# A nanobody against a putative pterin-4-alpha-carbinolamine dehydratase

The target, a putative pterin-4-alpha-carbinolamine dehydratase from a Marinimicrobia bacterium: MSCLSENEIQDRLLELNGWNFNENAVRKTFTFETYMESIGFINRLAEIAEEANHHPDMVVGWCRIDVAFTSHDQGGVTLACIQMAKAAESVL

The starting binder, a nanobody (VHH): QLQLVESGGGLVQAGGSLRLSCTASGSIGTAGWFRQGPGKEREFVAYISGKSGTPYYADSVKGRFTISRDNAKNTLYLQMNSLKSEDTAVYYCAAYDAALLTWDVWGKGTRVTVSS

Predicted structure:
């Protein structure tokens, strides 16, 4: 699986809400009404990511989760990164 | 080709219980339930991990719904207790394909109506 060009990334992000491409990753910040809701989301996403063997980088704030997908093996954003962003949305 | 068939939907009074079943034509890994209420988008309800067997729930159903599976029968269950009118929806069984990174296989749905 090869890295997408920036134009390809931007086109694919049109299918998603609130994701952007910066710092060589597709990124979204998720916010929640309670801290434990945000932790629940982390656990749901982590399990799907572990099964797919394609893990996000996450920054856990108070009721805020910053999620980033990039391929460390390929050195950039691949189609799998876009699909994992959709998977994160599917368990929100 | 994997196929999923839901059953067990129906009309139930608020506060009541209902058990949904999803029978698969073959073995399934990570699988779960989604629902689509009137005029709403499809939303996540619960899933159970194929690797760990750990169940996960949407916050709106946590404590009221229980997902489980019987691998010998290739069947996924959703026990729904303390039903509310907001739970009225078509419930869909889905299987996650880790190679495709998506919920790839979907049933046709079973309707649950919760009357007040």
């Amino acid at each position: 699986m090869s890295c997408l060009s920036e134009n390809e990334i931007q086109d694919r992000l049109l299918e998603l809400n609130g994701w952007n491409f910066n710092e060589n990753a597709v990124r979204k910040t998720f916010t929640f009404e309670t801290y434990m809701e945000s932790i629940g989301f982390i656990n749901r996403l982590a399990e799907i990511a572990e099964e797919a063997n394609h893990h996000p980088d996450m920054v856990v704030g108070w009721c805020r989760i910053d999620v980033a997908f990039t391929s460390h093996d390929q050195g950039g954003v691949t189609l799998a990164c876009i699909q994992m962003a959709k998977a994160a949305e599917s368990v929100l | 080709q994997l196929q999923l068939v839901e059953s067990g939907g129906g009309l139930v009074q608020a506060g009541g219980s209902l058990r949904l079943s999803c029978t698969a034509s073959g073995s399934i890994g990570t699988a779960g339930w989604f629902r689509q209420g009137p005029g709403k988008e499809r939303e996540f309800v619960a899933y159970i991990s194929g690797k760990s067997g750990t169940p996960y729930y949407a916050d709106s159903v946590k404590g009221r719904f229980t997902i489980s599976r019987d691998n010998a029968k290739n069947t996924l269950y959703l026990q729904m207790n303390s039903l509310k009118s907001e739970d009225t929806a078509v419930y869909y069984c889905a299987a996650y394909d880790a190679a495709l990174l998506t919920w790839d296989v979907w049933g046709k749905g079973t309707r649950v109506t919760v009357s007040s």

The site is mostly helical. One stretch of the target presents N43, R44, E47, I48, E51 and A52, mixing charged side chains with nonpolar ones, and another supplies A80, Q83, M84, A87, S90 and V91. Numbering is sequential along each chain and follows no antibody scheme.

Every verdict on binding comes from a predicted interface, so structures and outcomes alike are computed, not measured. Each trial mutates the running best, initially the starting binder, and is compared with it.

## The glutamate rim and its neighbours

Trial 1 makes S49→N, replacing a binder serine that lies against target E47 and hydrogen bonds to it. The variant is a poorer predicted binder. The model cannot place it with confidence, so its contacts are unknown, but the larger amide may not fit where a short hydroxyl does.

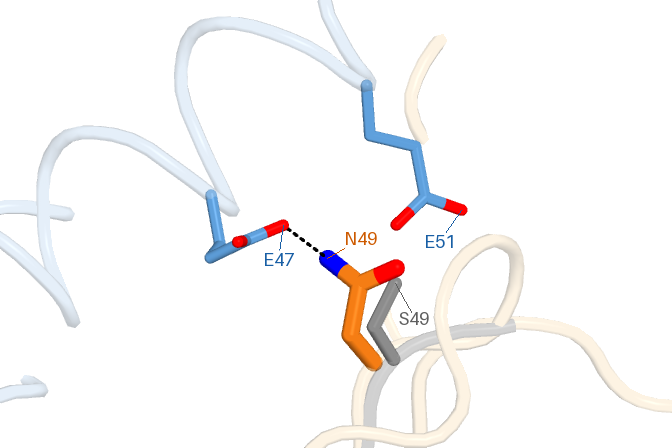
S49→N beside target E47 and E51, with the old side chain in gray, the new one in orange and target residues in blue. Each close-up shows one of several predicted models, with close polar atoms joined by dashes; the discussion ignores those that don't recur across predictions.

Trial 2 makes Y47→R/L100→M. Binder Y47 hydrogen bonds to the backbone of target R44 and rests on E47, I48 and V91, while binder L100 only grazes target Q83. The predicted effect is negative, and no reliable complex emerges. A charged arginine would plausibly suit the nonpolar I48 and V91 less well than a ring, although the two mutations cannot be separated here.

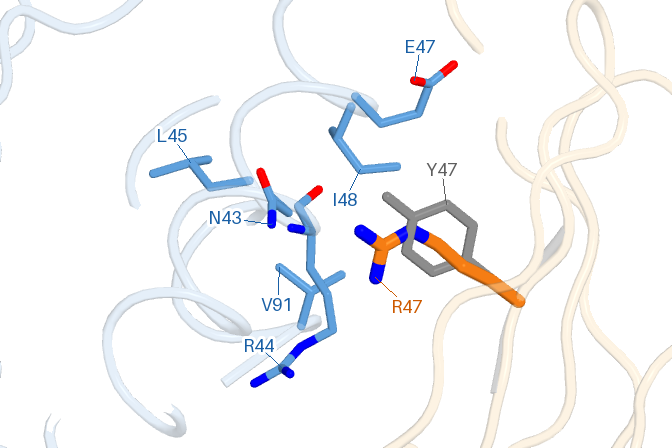
Y47→R, overlaid on the earlier design's pose, among target N43, R44, E47, I48 and V91.

In trial 3, T30→S removes a methyl group from the binder threonine that hydrogen bonds to target E51. By the model, this variant is less likely to bind, and its placement is uncertain. Since serine keeps the hydroxyl, the methyl may matter for orienting that group or for filling space beside it.

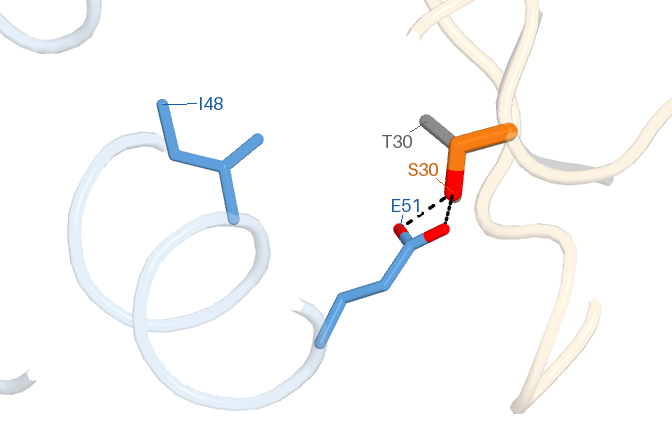
T30→S near target I48 and E51.

Trial 4 makes S49→P/L101→M. Binder S49 bonds to target E47, and binder L101 sits against target A52, A80, Q83 and M84. The result is a predicted gain, and both mutations enter the running best.

P49 still lies against target E47, though the hydrogen bonds to it from binder positions 49 and 52 are gone. M101 trades contact with target Q83 for H54. Elsewhere, binder T30 settles against target E51, and binder Y96 bonds to the backbone of target I48. Proline may stiffen the binder's backbone and methionine may reach further across its patch, but neither can be credited alone.

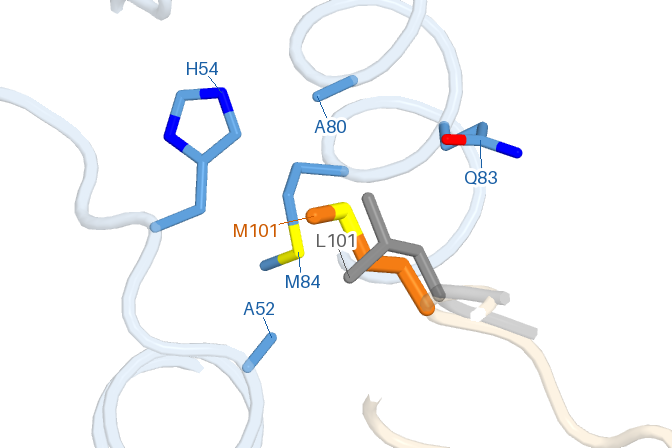
L101→M among target A52, H54, A80, Q83 and M84.

Trial 5 makes T30→K, where the binder threonine now both touches and hydrogen bonds to target E51. A large predicted loss follows, leaving no dependable structure. Lysine offers a charge opposite to the glutamate's, but it is probably too long to reproduce threonine's close contact.

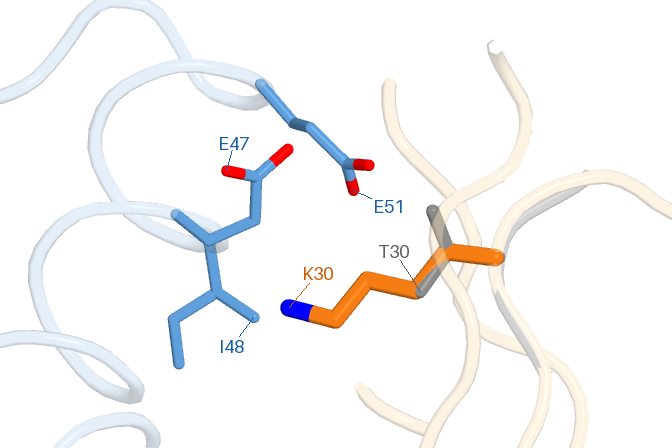
T30→K, overlaid on the earlier design's pose, near target E47, I48 and E51.

## The binder's CDR3 loop and central tyrosines

Trial 6 makes L100→S in CDR3, the binder's third variable loop, at a leucine that just brushes target Q83. The variant is a much poorer predicted binder, and the model finds no convincing way to seat it. So faint a contact does not explain the result. The leucine may instead help to shape its own loop.

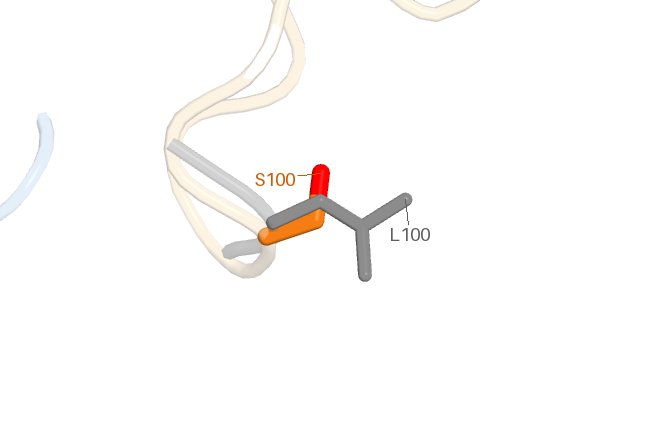
L100→S, with no target residue near enough to be drawn.

In trial 7, Y47→N replaces the binder ring that covers target R44, E47, I48 and V91 and bonds to the R44 backbone. The predicted effect is strongly negative, and the new contacts cannot be read. Asparagine can form hydrogen bonds, but it probably lacks both the reach to make this one and the surface to cover the nonpolar residues.

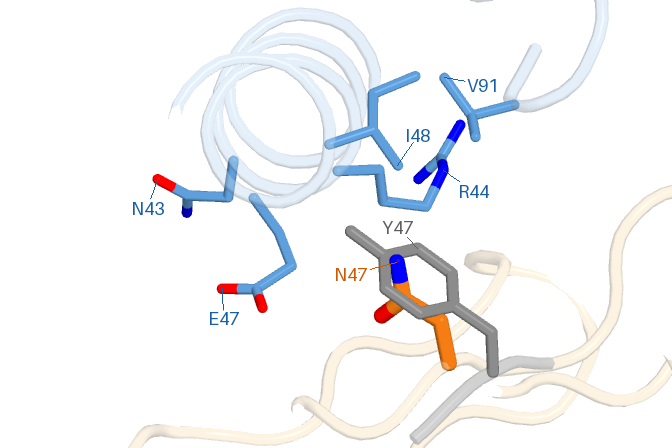
Y47→N among target N43, R44, E47, I48 and V91.

Trial 8 makes Y96→W/M101→G. Binder Y96 leans on target I48 and bonds to its backbone, while binder M101 meets target A52, H54, A80 and M84. The model finds this variant far less likely to bind and gives it no trustworthy position. Tryptophan may crowd I48, glycine may leave the neighbouring patch bare, or both may contribute.

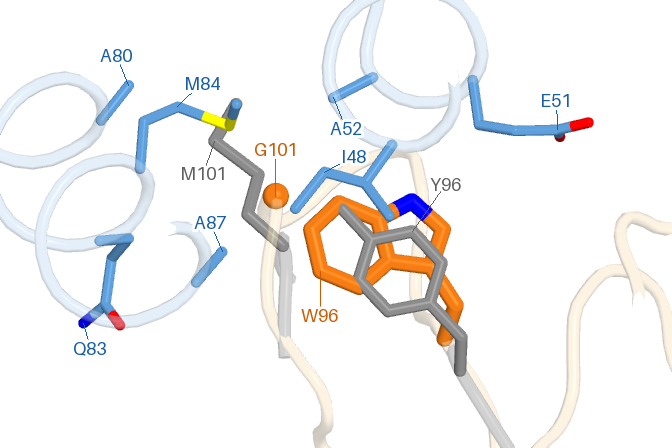
Y96→W/M101→G with target I48, E51, A52, A80, Q83, M84 and A87.

## The target's helical face from N43 to E51

Trial 9 makes Y56→D. This binder tyrosine lies across target N43, R44 and E47 and hydrogen bonds to E47. The outcome is a large predicted loss, with no well-defined complex. Although aspartate could in principle pair with R44, it likely gives up most of the packing while bringing a negative charge close to E47.

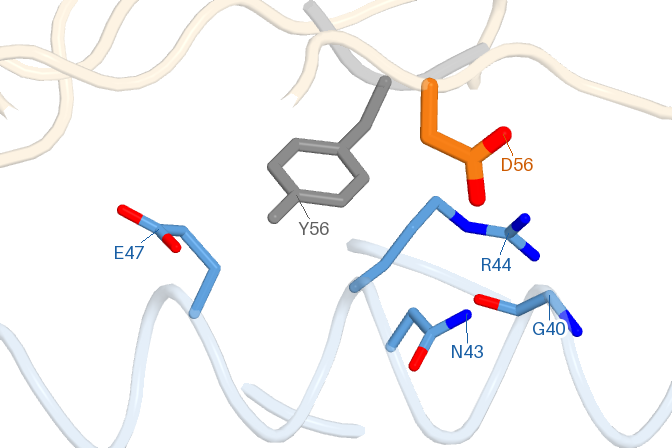
Y56→D near target G40, N43, R44 and E47.

Trial 10 makes Y56→L, replacing the same ring and its hydrogen bond to target E47. This variant is a better predicted binder and becomes the running best.

L56 touches the same three target residues without the hydrogen bond. Around it, binder Y47 gains a bond to the backbone of target I48 as binder Y96 loses its own. The backbones of binder G50 and K51 now bond to target E51, while binder T30 loses its packing there. The inference is that position 56 mainly needs to cover the carbon-rich stems of these polar side chains, and that a smaller residue lets the neighbouring loop settle.

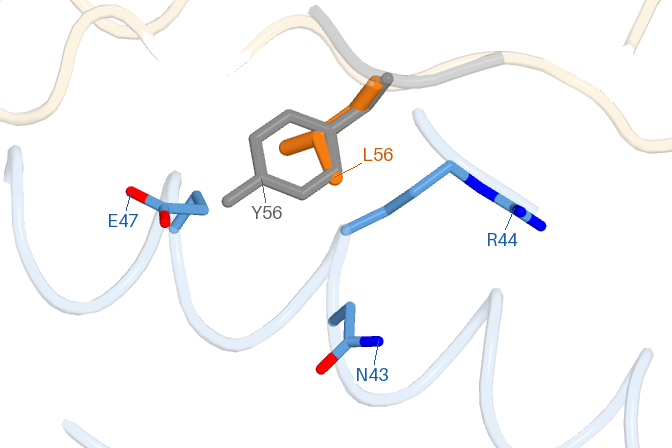
Y56→L beside target N43, R44 and E47.

In trial 11, P49→Y replaces the binder proline, which now rests on both target E47 and E51. The predicted effect is strongly negative, and the binder's position is left in doubt. Together with the asparagine of trial 1, this suggests that there is little room between position 49 and the helix.

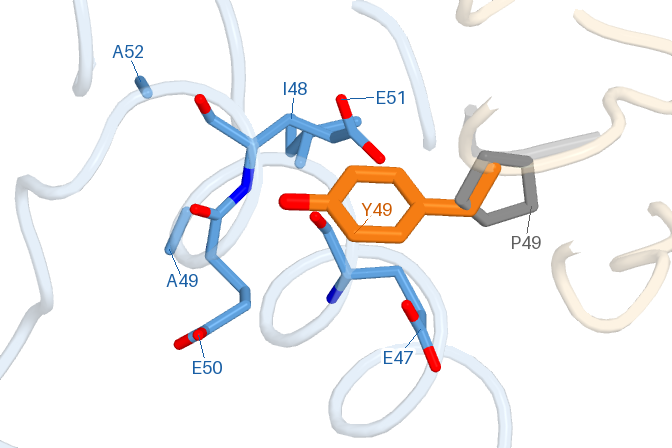
P49→Y, overlaid on the earlier design's pose, along target E47 to A52.

## The nonpolar surface around target I48 and M84

Trial 12 makes Y96→F, removing the hydroxyl from a binder ring that touches target I48 but no longer bonds to it. By the model, the variant is more likely to bind, so F96 joins the running best. The ring keeps I48 and reaches target A87, and binder T30 regains its packing on target E51. A hydroxyl without a partner is costly to bury, which may explain the preference for phenylalanine.

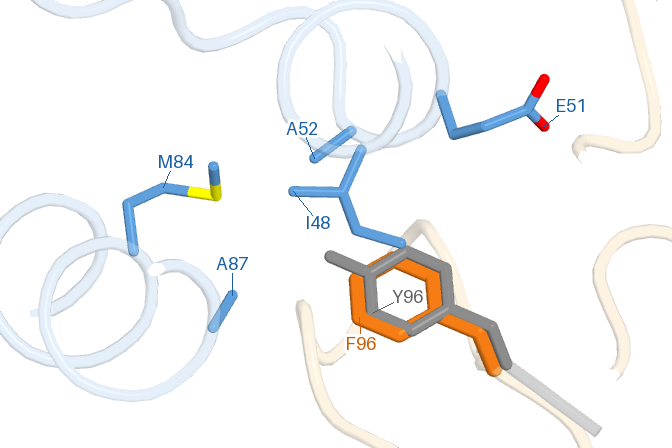
Y96→F among target I48, E51, A52, M84 and A87.

Trial 13 makes Y47→W. At this stage the binder tyrosine bonds to the backbones of target R44 and I48, and presses against both residues and V91. The variant is a far poorer predicted binder, with no credible arrangement on the target. Tryptophan is aromatic, but it is wider and has no hydroxyl, so the position appears to depend on tyrosine's particular shape and polar tip.

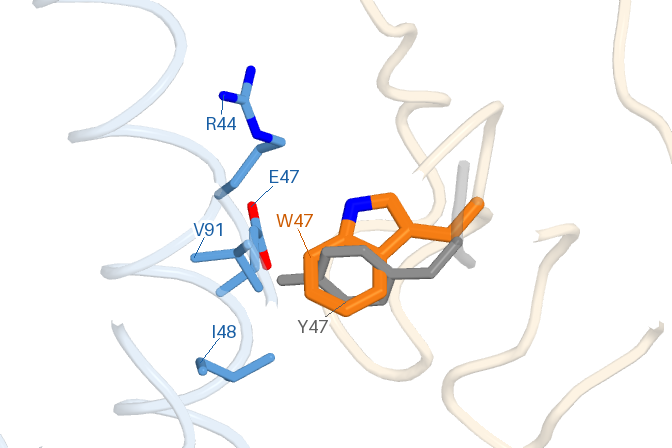
Y47→W among target R44, E47, I48 and V91.

In trial 14, M101→I changes the binder residue that now contacts target A52, H54, A80, Q83 and M84. The predicted effect is positive, and I101 is carried forward in the running best. Isoleucine touches the same residues, so the contacts do not explain the gain. Being branched and less flexible, it may give up less freedom on binding.

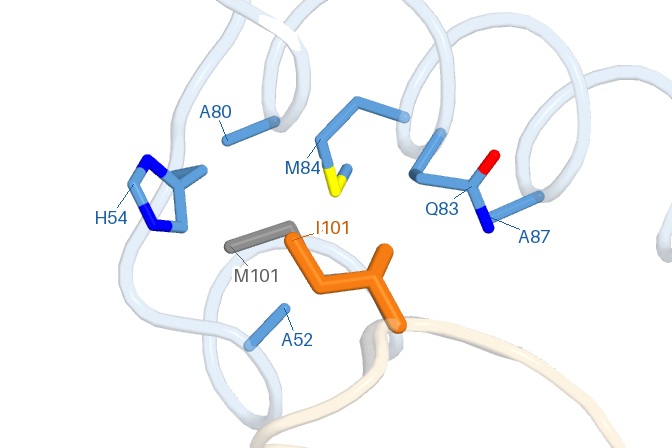
M101→I among target A52, H54, A80, Q83, M84 and A87.

## The flanks of the interface

Trial 15 makes L56→I, moving the branch point of the binder side chain that spans target N43, R44 and E47. The result is a predicted loss. I56 keeps R44 and E47 but loses N43. Binder Y47 shifts its packing from target R44 to E47, and binder Y57 loses its backbone hydrogen bond to R44. Binder D59 leaves target E37 and forms a salt bridge with R44. Branching nearer the backbone seems to disturb the fit around that arginine by more than the salt bridge repays.

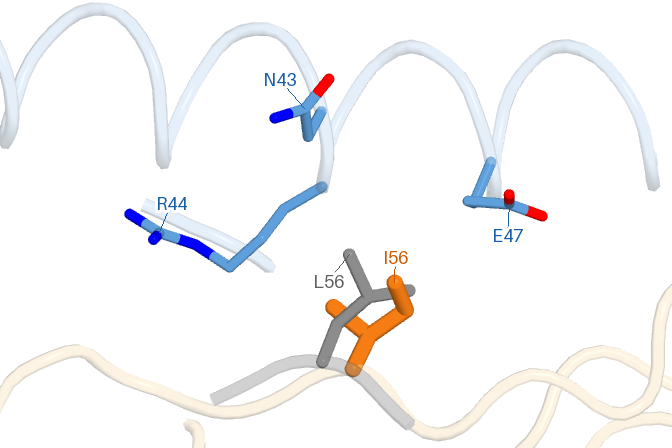
L56→I beside target N43, R44 and E47.

Trial 16 makes P49→Y/I101→S. Binder P49 lies on target E47 and E51, and binder I101 covers target A52, H54, A80, Q83 and M84. The model rates the variant much less likely to bind and cannot settle on a placement. Because P49→Y already brings a large predicted loss alone, this trial says little about the serine.

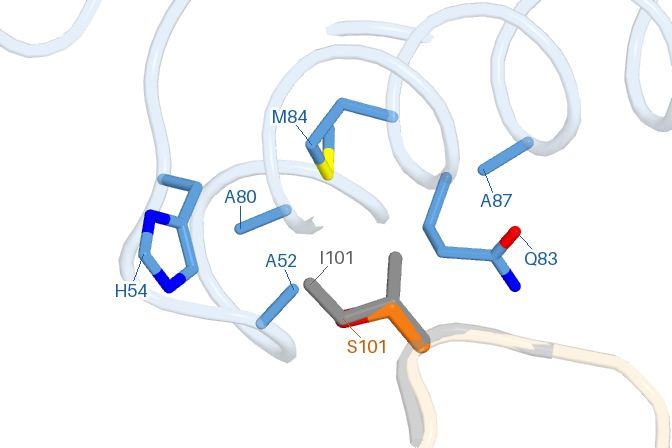
I101→S, overlaid on the earlier design's pose, with target A52, H54, A80, Q83 and M84.

Trial 17 makes I101→Q alone, at the binder isoleucine covering that same patch. The predicted effect is strongly negative, and no reliable contacts can be assigned. Glutamine is close in size to methionine, which is tolerated here, so the likelier cause is a polar amide set against the target's alanines and M84.

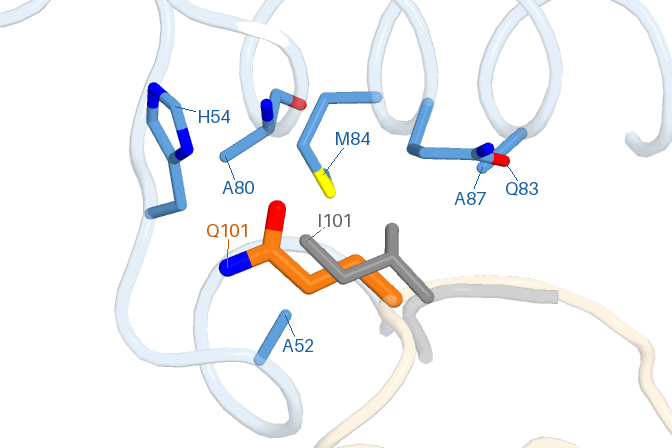
I101→Q among target A52, H54, A80, Q83, M84 and A87.

In trial 18, L56→F puts a ring in place of the binder leucine on target N43, R44 and E47. The variant is a poorer predicted binder. F56 meets the same residues, so the contacts give no reason. With tyrosine also ranking below leucine, a flat ring may fit this surface less closely.

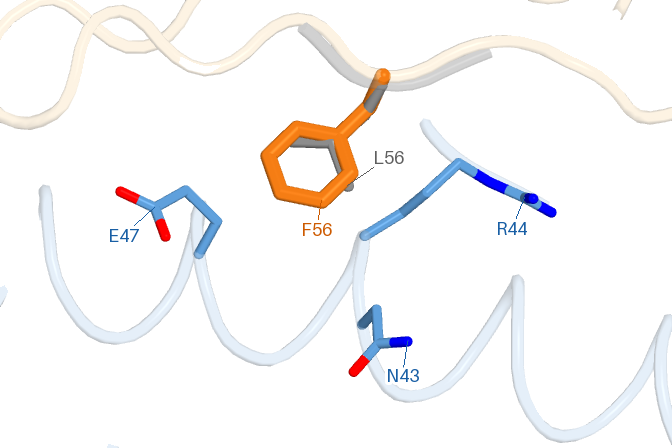
L56→F beside target N43, R44 and E47.

## The whole interface

The overall best is the design from trial 14: QLQLVESGGGLVQAGGSLRLSCTASGSIGTAGWFRQGPGKEREFVAYIPGKSGTPLYADSVKGRFTISRDNAKNTLYLQMNSLKSEDTAVYYCAAFDAALITWDVWGKGTRVTVSS

It carries S49→P/Y56→L/Y96→F/L101→I and is a far better predicted binder than the start, with a confidently modelled interface.

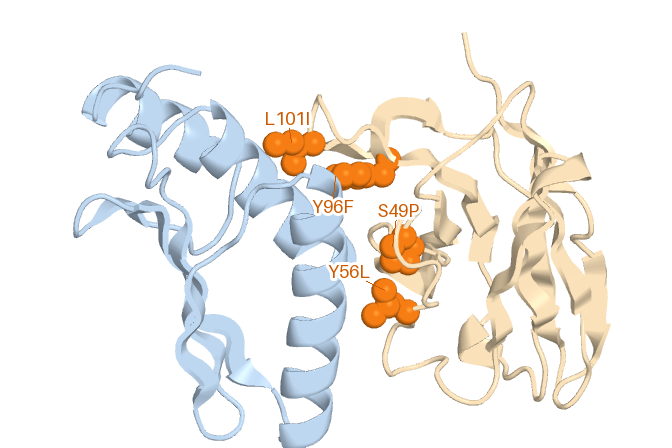
The whole final complex, with the target in pale blue, the binder in pale orange and the side chains that differ from the start as orange spheres.

## What this target wants from a binder

At the centre, the predictions favor tyrosine at binder position 47, where it covers target R44, I48 and V91 and bonds to the helix backbone. Around it they favor nonpolar side chains of specific shape: leucine at 56 across target N43, R44 and E47, phenylalanine at 96 on target I48, and isoleucine at 101 between target A52 and M84.

Along target E47 and E51, they favor compact residues and neutral hydrogen bonds. Binder T30, S52 and the backbones of G50 and K51 supply the bonds, and P49 supplies packing, although proline is never tested alone. They also favor keeping binder L100, whose backbone bonds to target Q83 in the final model. Binder F44, Y57 and W103 make contacts too, but are never varied.

The predictions disfavor larger side chains at binder position 49, serine or lysine at 30, and asparagine or tryptophan at 47. They also weigh against aspartate at 56, serine at 100 and glutamine at 101. Even among nonpolar residues shape matters, since both isoleucine and phenylalanine rank below leucine at 56.